Tuning a minibinder against a DUF5615 domain-containing protein

The target is a DUF5615 domain-containing protein from Terriglobia, or possibly one domain of it: MRARLLADADLRYGIVRGLRRREPTVDFQPSQRLIADGVEDPDVLALAAGLERVLVSHDFRTMPGHFYRFLEFRQSPGVILIPQMMPIGQAVEELQMAWACKEAEEFRNQITYLPL

The starting binder has 94 residues: DEKKELRKFLLELYKLYRKERQAYMEKNPDEDEPSPEFIEEMYNVFIDKLREYAKENDNELAFEAVDFFDEFFKNYGKKKGPPPVLVKLLKLLQ

Computed backbone of the complex, before any changes:
């Protein structure tokens, strides 16, 4: 079973577009239609968990702390962290590899850091 | 299971390629992409490592992966590195 993905509000859209182009069957939901202004990291983790989607984010600074606190009370489909400065082509390749290599269950309750 | 372990091994081969490509580009800063000779070498390394893995683990799927890698290299050659082939293999193992 392939992971379903949710793009955090700050994820560069070129990554979403790039992966969809390479993998037309990927279920990668952009965040703009689902995340209201002012949604904080704990709320976005709850949203991703409710949707059964792995959250894809650039937030290396605060997301790990929020994620591990979230896990104290609730299961998570997981988080994938991509450096903001990673070139789009590289980010798409790394994300494609992670998505192809791992089943959805293998992302649960952990952070997958890119590059792999 | 055999599929899961082979997928893990294929991921390690991807990491190897990424490391070797980075080292190559650092030594060849005037080049935009790796040479055809480097690409061929990496395919040969991958084929040898897959074959070795298949023997060590008595893994029929890994032997099939060797054949797949060899056929792809013969047909699509020296222009692309191993990662597109690895993605194709990973999707077939799902």

The site centres on a helical stretch of the target, from E93 to C101, together with nearby E103 and E106, the terminal L116, and loop residues R2 and E23. The binder meets it with helices 1 and 4. However plausible they look, all the structures and binding effects here are computed, not measured. Each round makes replacements in the best binder so far, which I call the parent.

Round 1 tries R7W and L90Y. This mutant should bind the target far less avidly than the parent, so it is dropped. Binder R7, on helix 1, forms salt bridges with target E103 and E106 and hydrogen bonds to the backbone of target C101. Binder L90, on helix 4, rests against target A100 and C101. The mutant cannot be placed reliably on the target, so lost charge and excess bulk are only likely explanations.

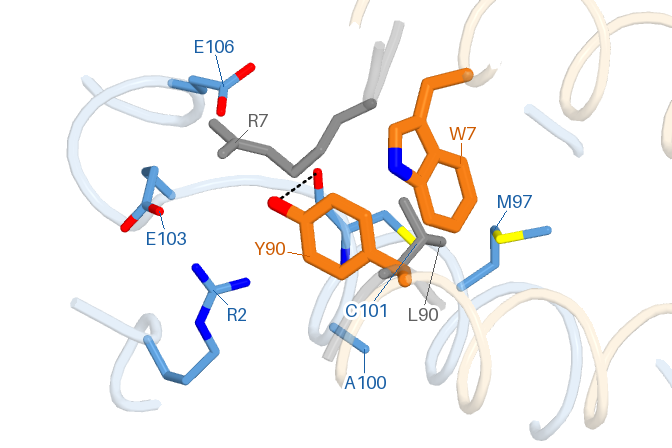
L90Y and R7W near target R2, A100, C101, E103 and E106, with old side chains gray, new ones orange and target residues blue. In every panel, a dashed line is a polar contact in that particular model; some don't hold up in repeat predictions, and the text doesn't count them.

In round 2, the E26K and L90A variant is predicted to bind much better, and it becomes the parent. Binder position 26 makes no lasting contact with either side chain. A90 still touches target A100 and C101, and binder K4 now reaches target E106, although a few contacts go, including R7's salt bridge to that glutamate. A smaller side chain may let helix 4 seat more comfortably, but E26K could share the credit.

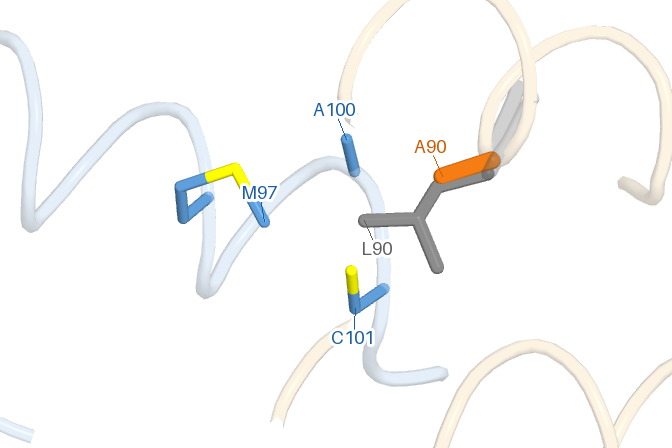
L90A beside target M97, A100 and C101.

Round 3 tests R18E with L86Y, and the prediction flags a possible large affinity loss. Binder R18 pairs with target E94, lies against target P115 and L116, and hydrogen bonds to the latter's backbone. Binder L86 touches target M97. No dependable complex emerges, but glutamate would plausibly repel target E94, and tyrosine may crowd the methionine. The parent stays.

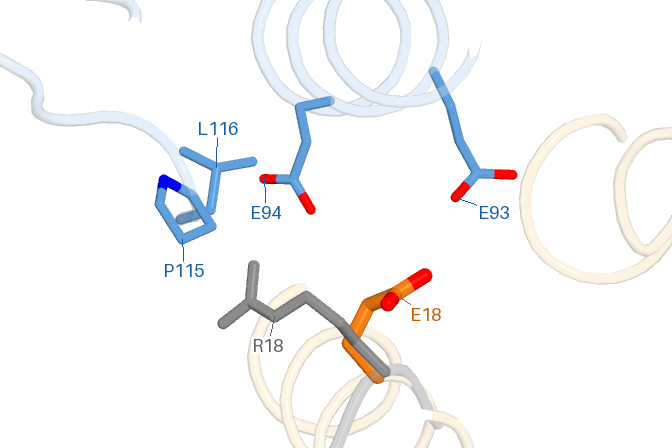
R18E overlaid on the parent's pose, with target E93, E94, P115 and L116.

In round 4, the R7Y and R18H mutant should bind far less avidly and is discarded. It removes the arginines that pair with target E103 and E94. Its binding geometry is uncertain, but neither tyrosine nor the shorter, mostly neutral histidine is a likely stand-in for a long cation.

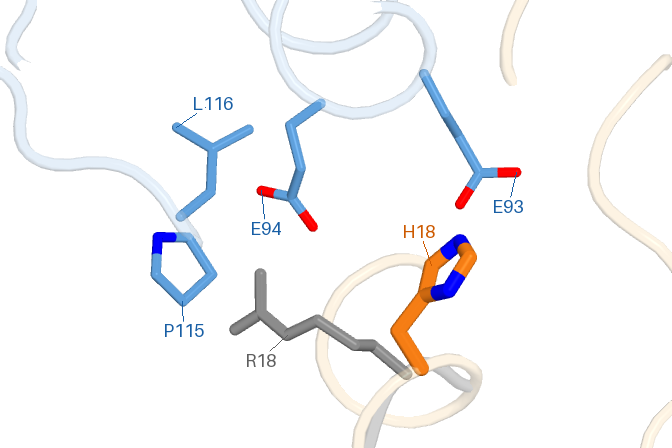
R18H superimposed on the parent's pose, near target E93, E94, P115 and L116.

Round 5's variant, R7F with V87T, is predicted to bind much worse and is not kept. F7 still touches target C101 but loses the backbone hydrogen bond and the salt bridge to target E103. T87 keeps valine's contacts with target Q96 and M97 and adds target A100. Packing alone seems a poor substitute for arginine's polar bonds, though a hydroxyl at position 87 may carry its own cost.

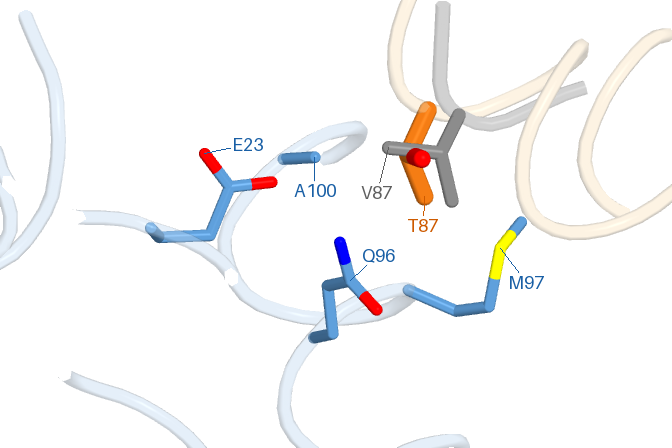
V87T among target E23, Q96, M97 and A100.

For round 6, Y14Q and K91L raise a flag for a large predicted affinity loss, leaving the parent unchanged. Binder Y14 lies across target E93, E94 and M97 and hydrogen bonds to both glutamates, whereas Q14 keeps only the methionine contact. L91 trades lysine's salt bridge with target E23 for packing against target W99 and A100. The new hydrophobic contacts apparently fail to repay these losses.

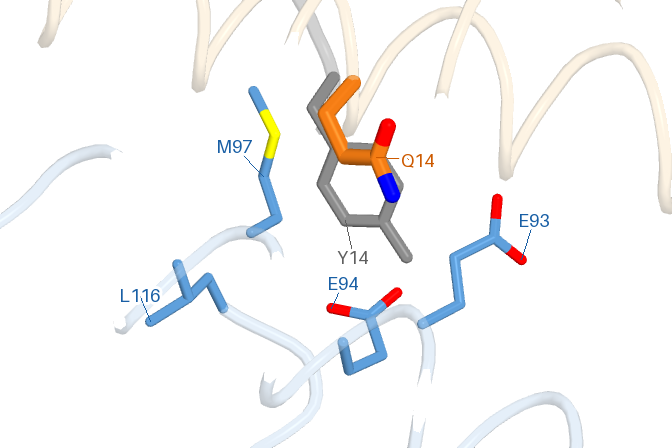
Y14Q facing target E93, E94, M97 and L116.

Round 7 brings R18F and Q94S, a mutant that should bind far less avidly and is set aside. Phenylalanine cannot reproduce R18's salt bridge or side-chain hydrogen bond. Serine may be too short to copy binder Q94, which touches target R2 and bonds to the backbone of target A100. Without a trustworthy pose, both explanations remain inferences.

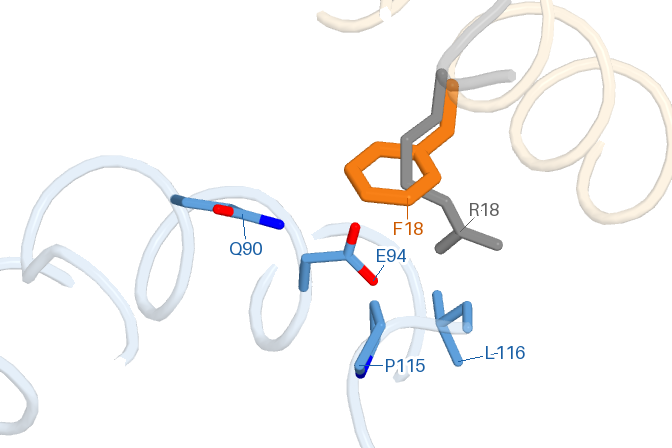
R18F near target Q90, E94, P115 and L116.

In round 8, the R7W and L10F variant is expected to bind much worse, so the parent stands. Tryptophan again removes the charge facing target E103. Binder L10 only grazes target M97, and since the variant finds no convincing placement, I cannot tell what phenylalanine does there.

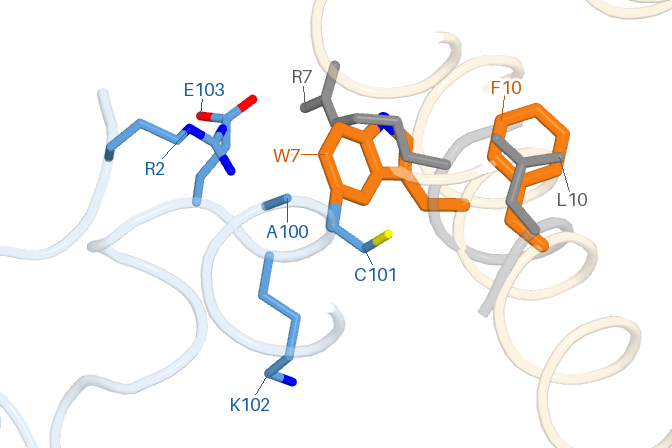
R7W and L10F with target R2, A100, C101, K102 and E103.

Round 9 pairs Y14E with A90S, which is flagged for a steep computed drop in affinity and rejected. The bound arrangement is unresolved. Putting an acid in place of the ring beside target E93 and E94 probably causes repulsion, while serine adds polarity where alanine meets target A100 and C101.

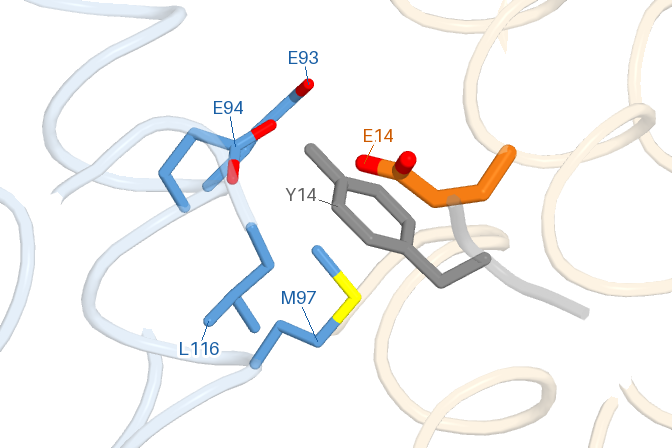
Y14E beside target E93, E94, M97 and L116.

In round 10, the F46L and P83V mutant should bind more avidly than the parent, and both replacements carry forward. Position 46, on binder helix 2, has no persistent target contact before or after. V83 touches target E93, as proline did. Elsewhere, binder R21 gains a salt bridge to that glutamate and R18 loses contact with target P115. A subtle shift of the helices could be responsible, arising from either replacement.

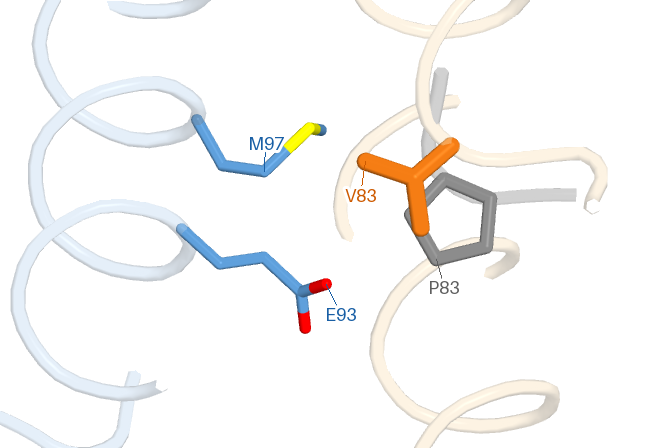
P83V next to target E93 and M97.

Round 11's R7W and A90I variant is predicted to bind much worse and is dropped. It gives no reliable pose. Presumably R7's bonds to target C101 and E103 are missed again, and branched isoleucine may fit poorly against target A100 and C101.

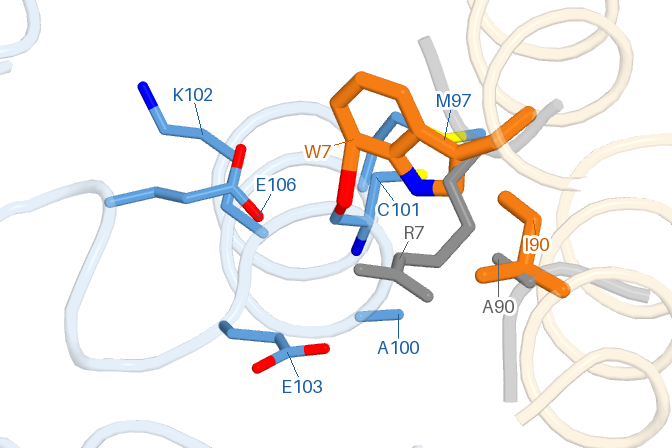
R7W and A90I around target M97, A100, C101, E103 and E106.

Round 12 makes R18D and R21Q, and the prediction warns of a large affinity loss, so neither is kept. D18 puts a negative charge near target E94, where arginine offered a salt bridge, and Q21 lets go of target E93. Binder Y14 also loses its hydrogen bond to target E93. This acidic patch appears to want positive partners.

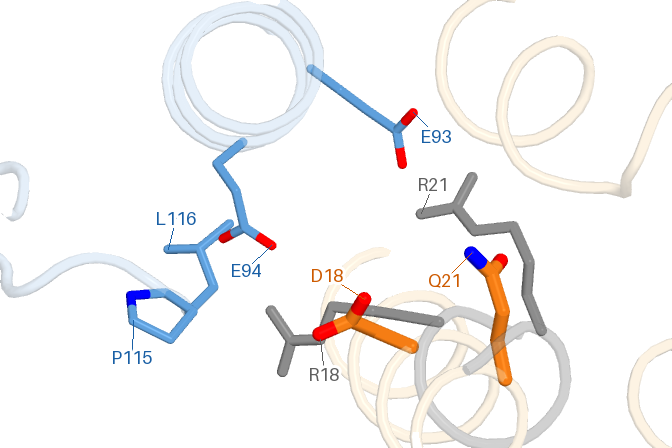
R18D and R21Q opposite target E93, E94, P115 and L116.

In round 13, the F72E and K74E mutant should bind about as the parent does, and the parent is retained. Both positions lie on binder helix 3 and make no steady target contact in either form, which probably explains why the added negative charge is tolerated.

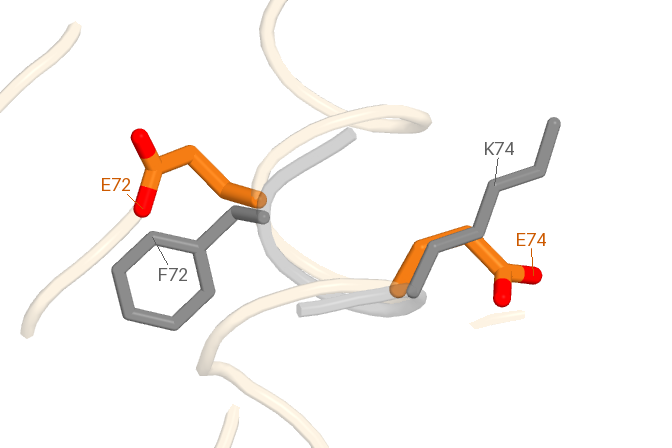
F72E and K74E, with no target residue close enough to draw.

Round 14's I39K and V85A variant is predicted to bind about as well as the parent, which again stays. Neither position engages the target consistently, before or after. Position 39 is on binder helix 2 and position 85 on helix 4, so even an interface helix seems to have tolerant spots.

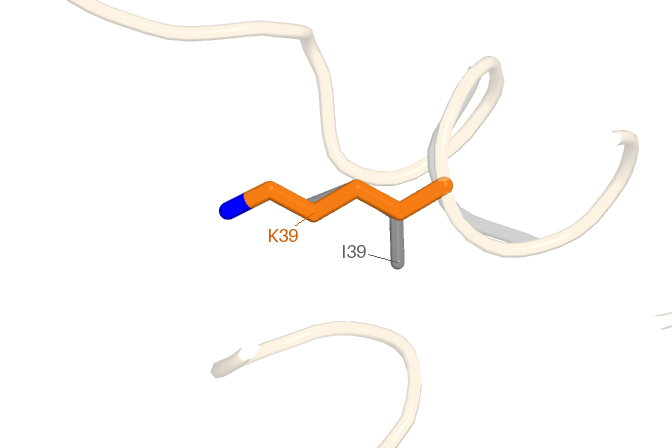
I39K, with no target residue within drawing distance.

Round 15 combines Y14L and A90M, earning a flag for a large modelled affinity loss, and is discarded. Leucine lacks the hydroxyl that suits target E93 and E94, and methionine returns bulk to the spot facing target A100 and C101. The pose is too uncertain to confirm either explanation.

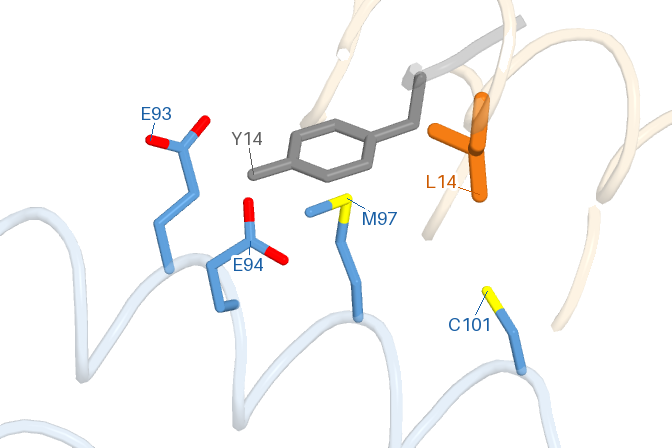
Y14L near target E93, E94, M97 and C101.

In round 16, the Y14F and R21H mutant should bind less avidly, so the parent holds. F14 preserves the packing against target E93, E94 and M97 but loses the hydrogen bonds, and H21 gives up the salt bridge to target E93. The setback is milder than with the other Y14 replacements, suggesting that the ring itself is useful, although the accompanying replacements differ.

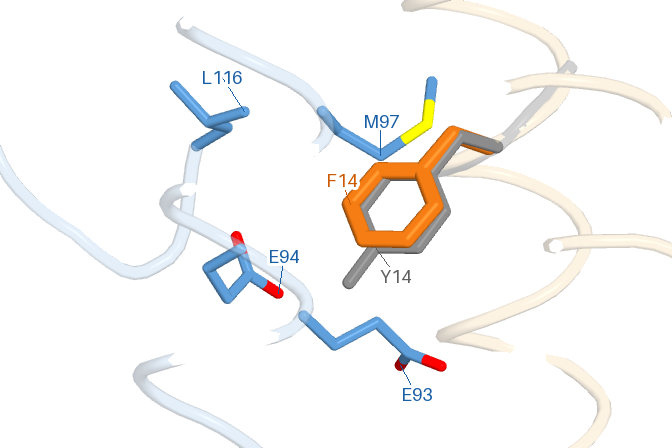
Y14F against target E93, E94, M97 and L116.

In round 17, the F72E and A90G variant is predicted to bind better and becomes the parent. G90 only brushes target A100 and C101, but binder L11, Y14 and V87 gain contacts with target K102, L116 and A100, respectively. E72 stays out of the interface. Since F72E changed little alongside K74E, glycine allowing a closer fit is the likelier cause, though it is never tested alone.

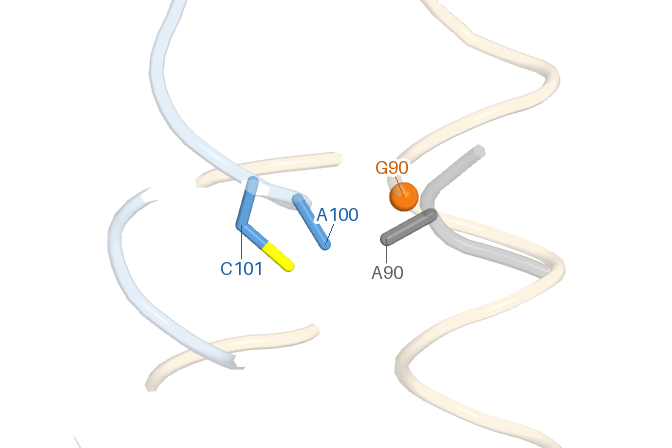
A90G beside target A100 and C101.

The best design overall carries E26K, F46L, F72E, P83V and L90G, and is predicted to bind far better than the start: DEKKELRKFLLELYKLYRKERQAYMKKNPDEDEPSPEFIEEMYNVLIDKLREYAKENDNELAFEAVDFFDEEFKNYGKKKGPVPVLVKLGKLLQ

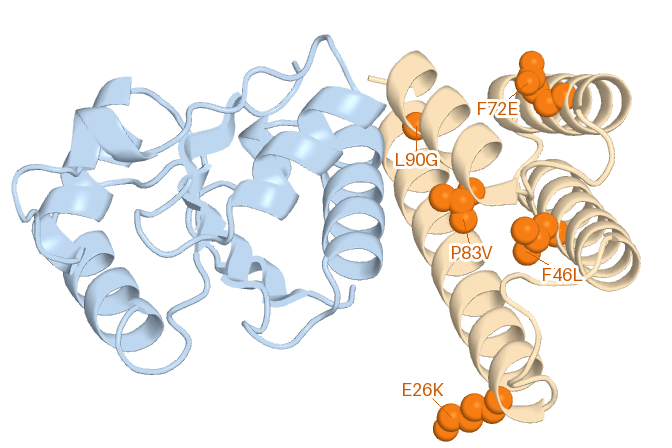
The whole final complex, with the target pale blue, the binder pale orange and side chains that differ from the start as orange spheres.

So what does this target want? On binder helix 1, the predictions favor long, positive side chains facing its acids: R7 for target E103 and E106, R18 for target E94, and R21 for target E93. R7 and R18 also hydrogen bond to the target backbone. At position 14 they favor tyrosine, which offers both a packing ring and a hydroxyl for target E93 and E94.

Binder L11, V83, L86 and V87 supply aliphatic packing around target M97 and A100, and K91 pairs with target E23. At position 90 the predictions lean toward alanine or, better still, glycine. They argue against aromatics at 7, acids at 14 or 18, giving up the charge at 18 or 21, and bulk at 90. Because every replacement comes with a partner, treat these as trends across rounds rather than isolated effects.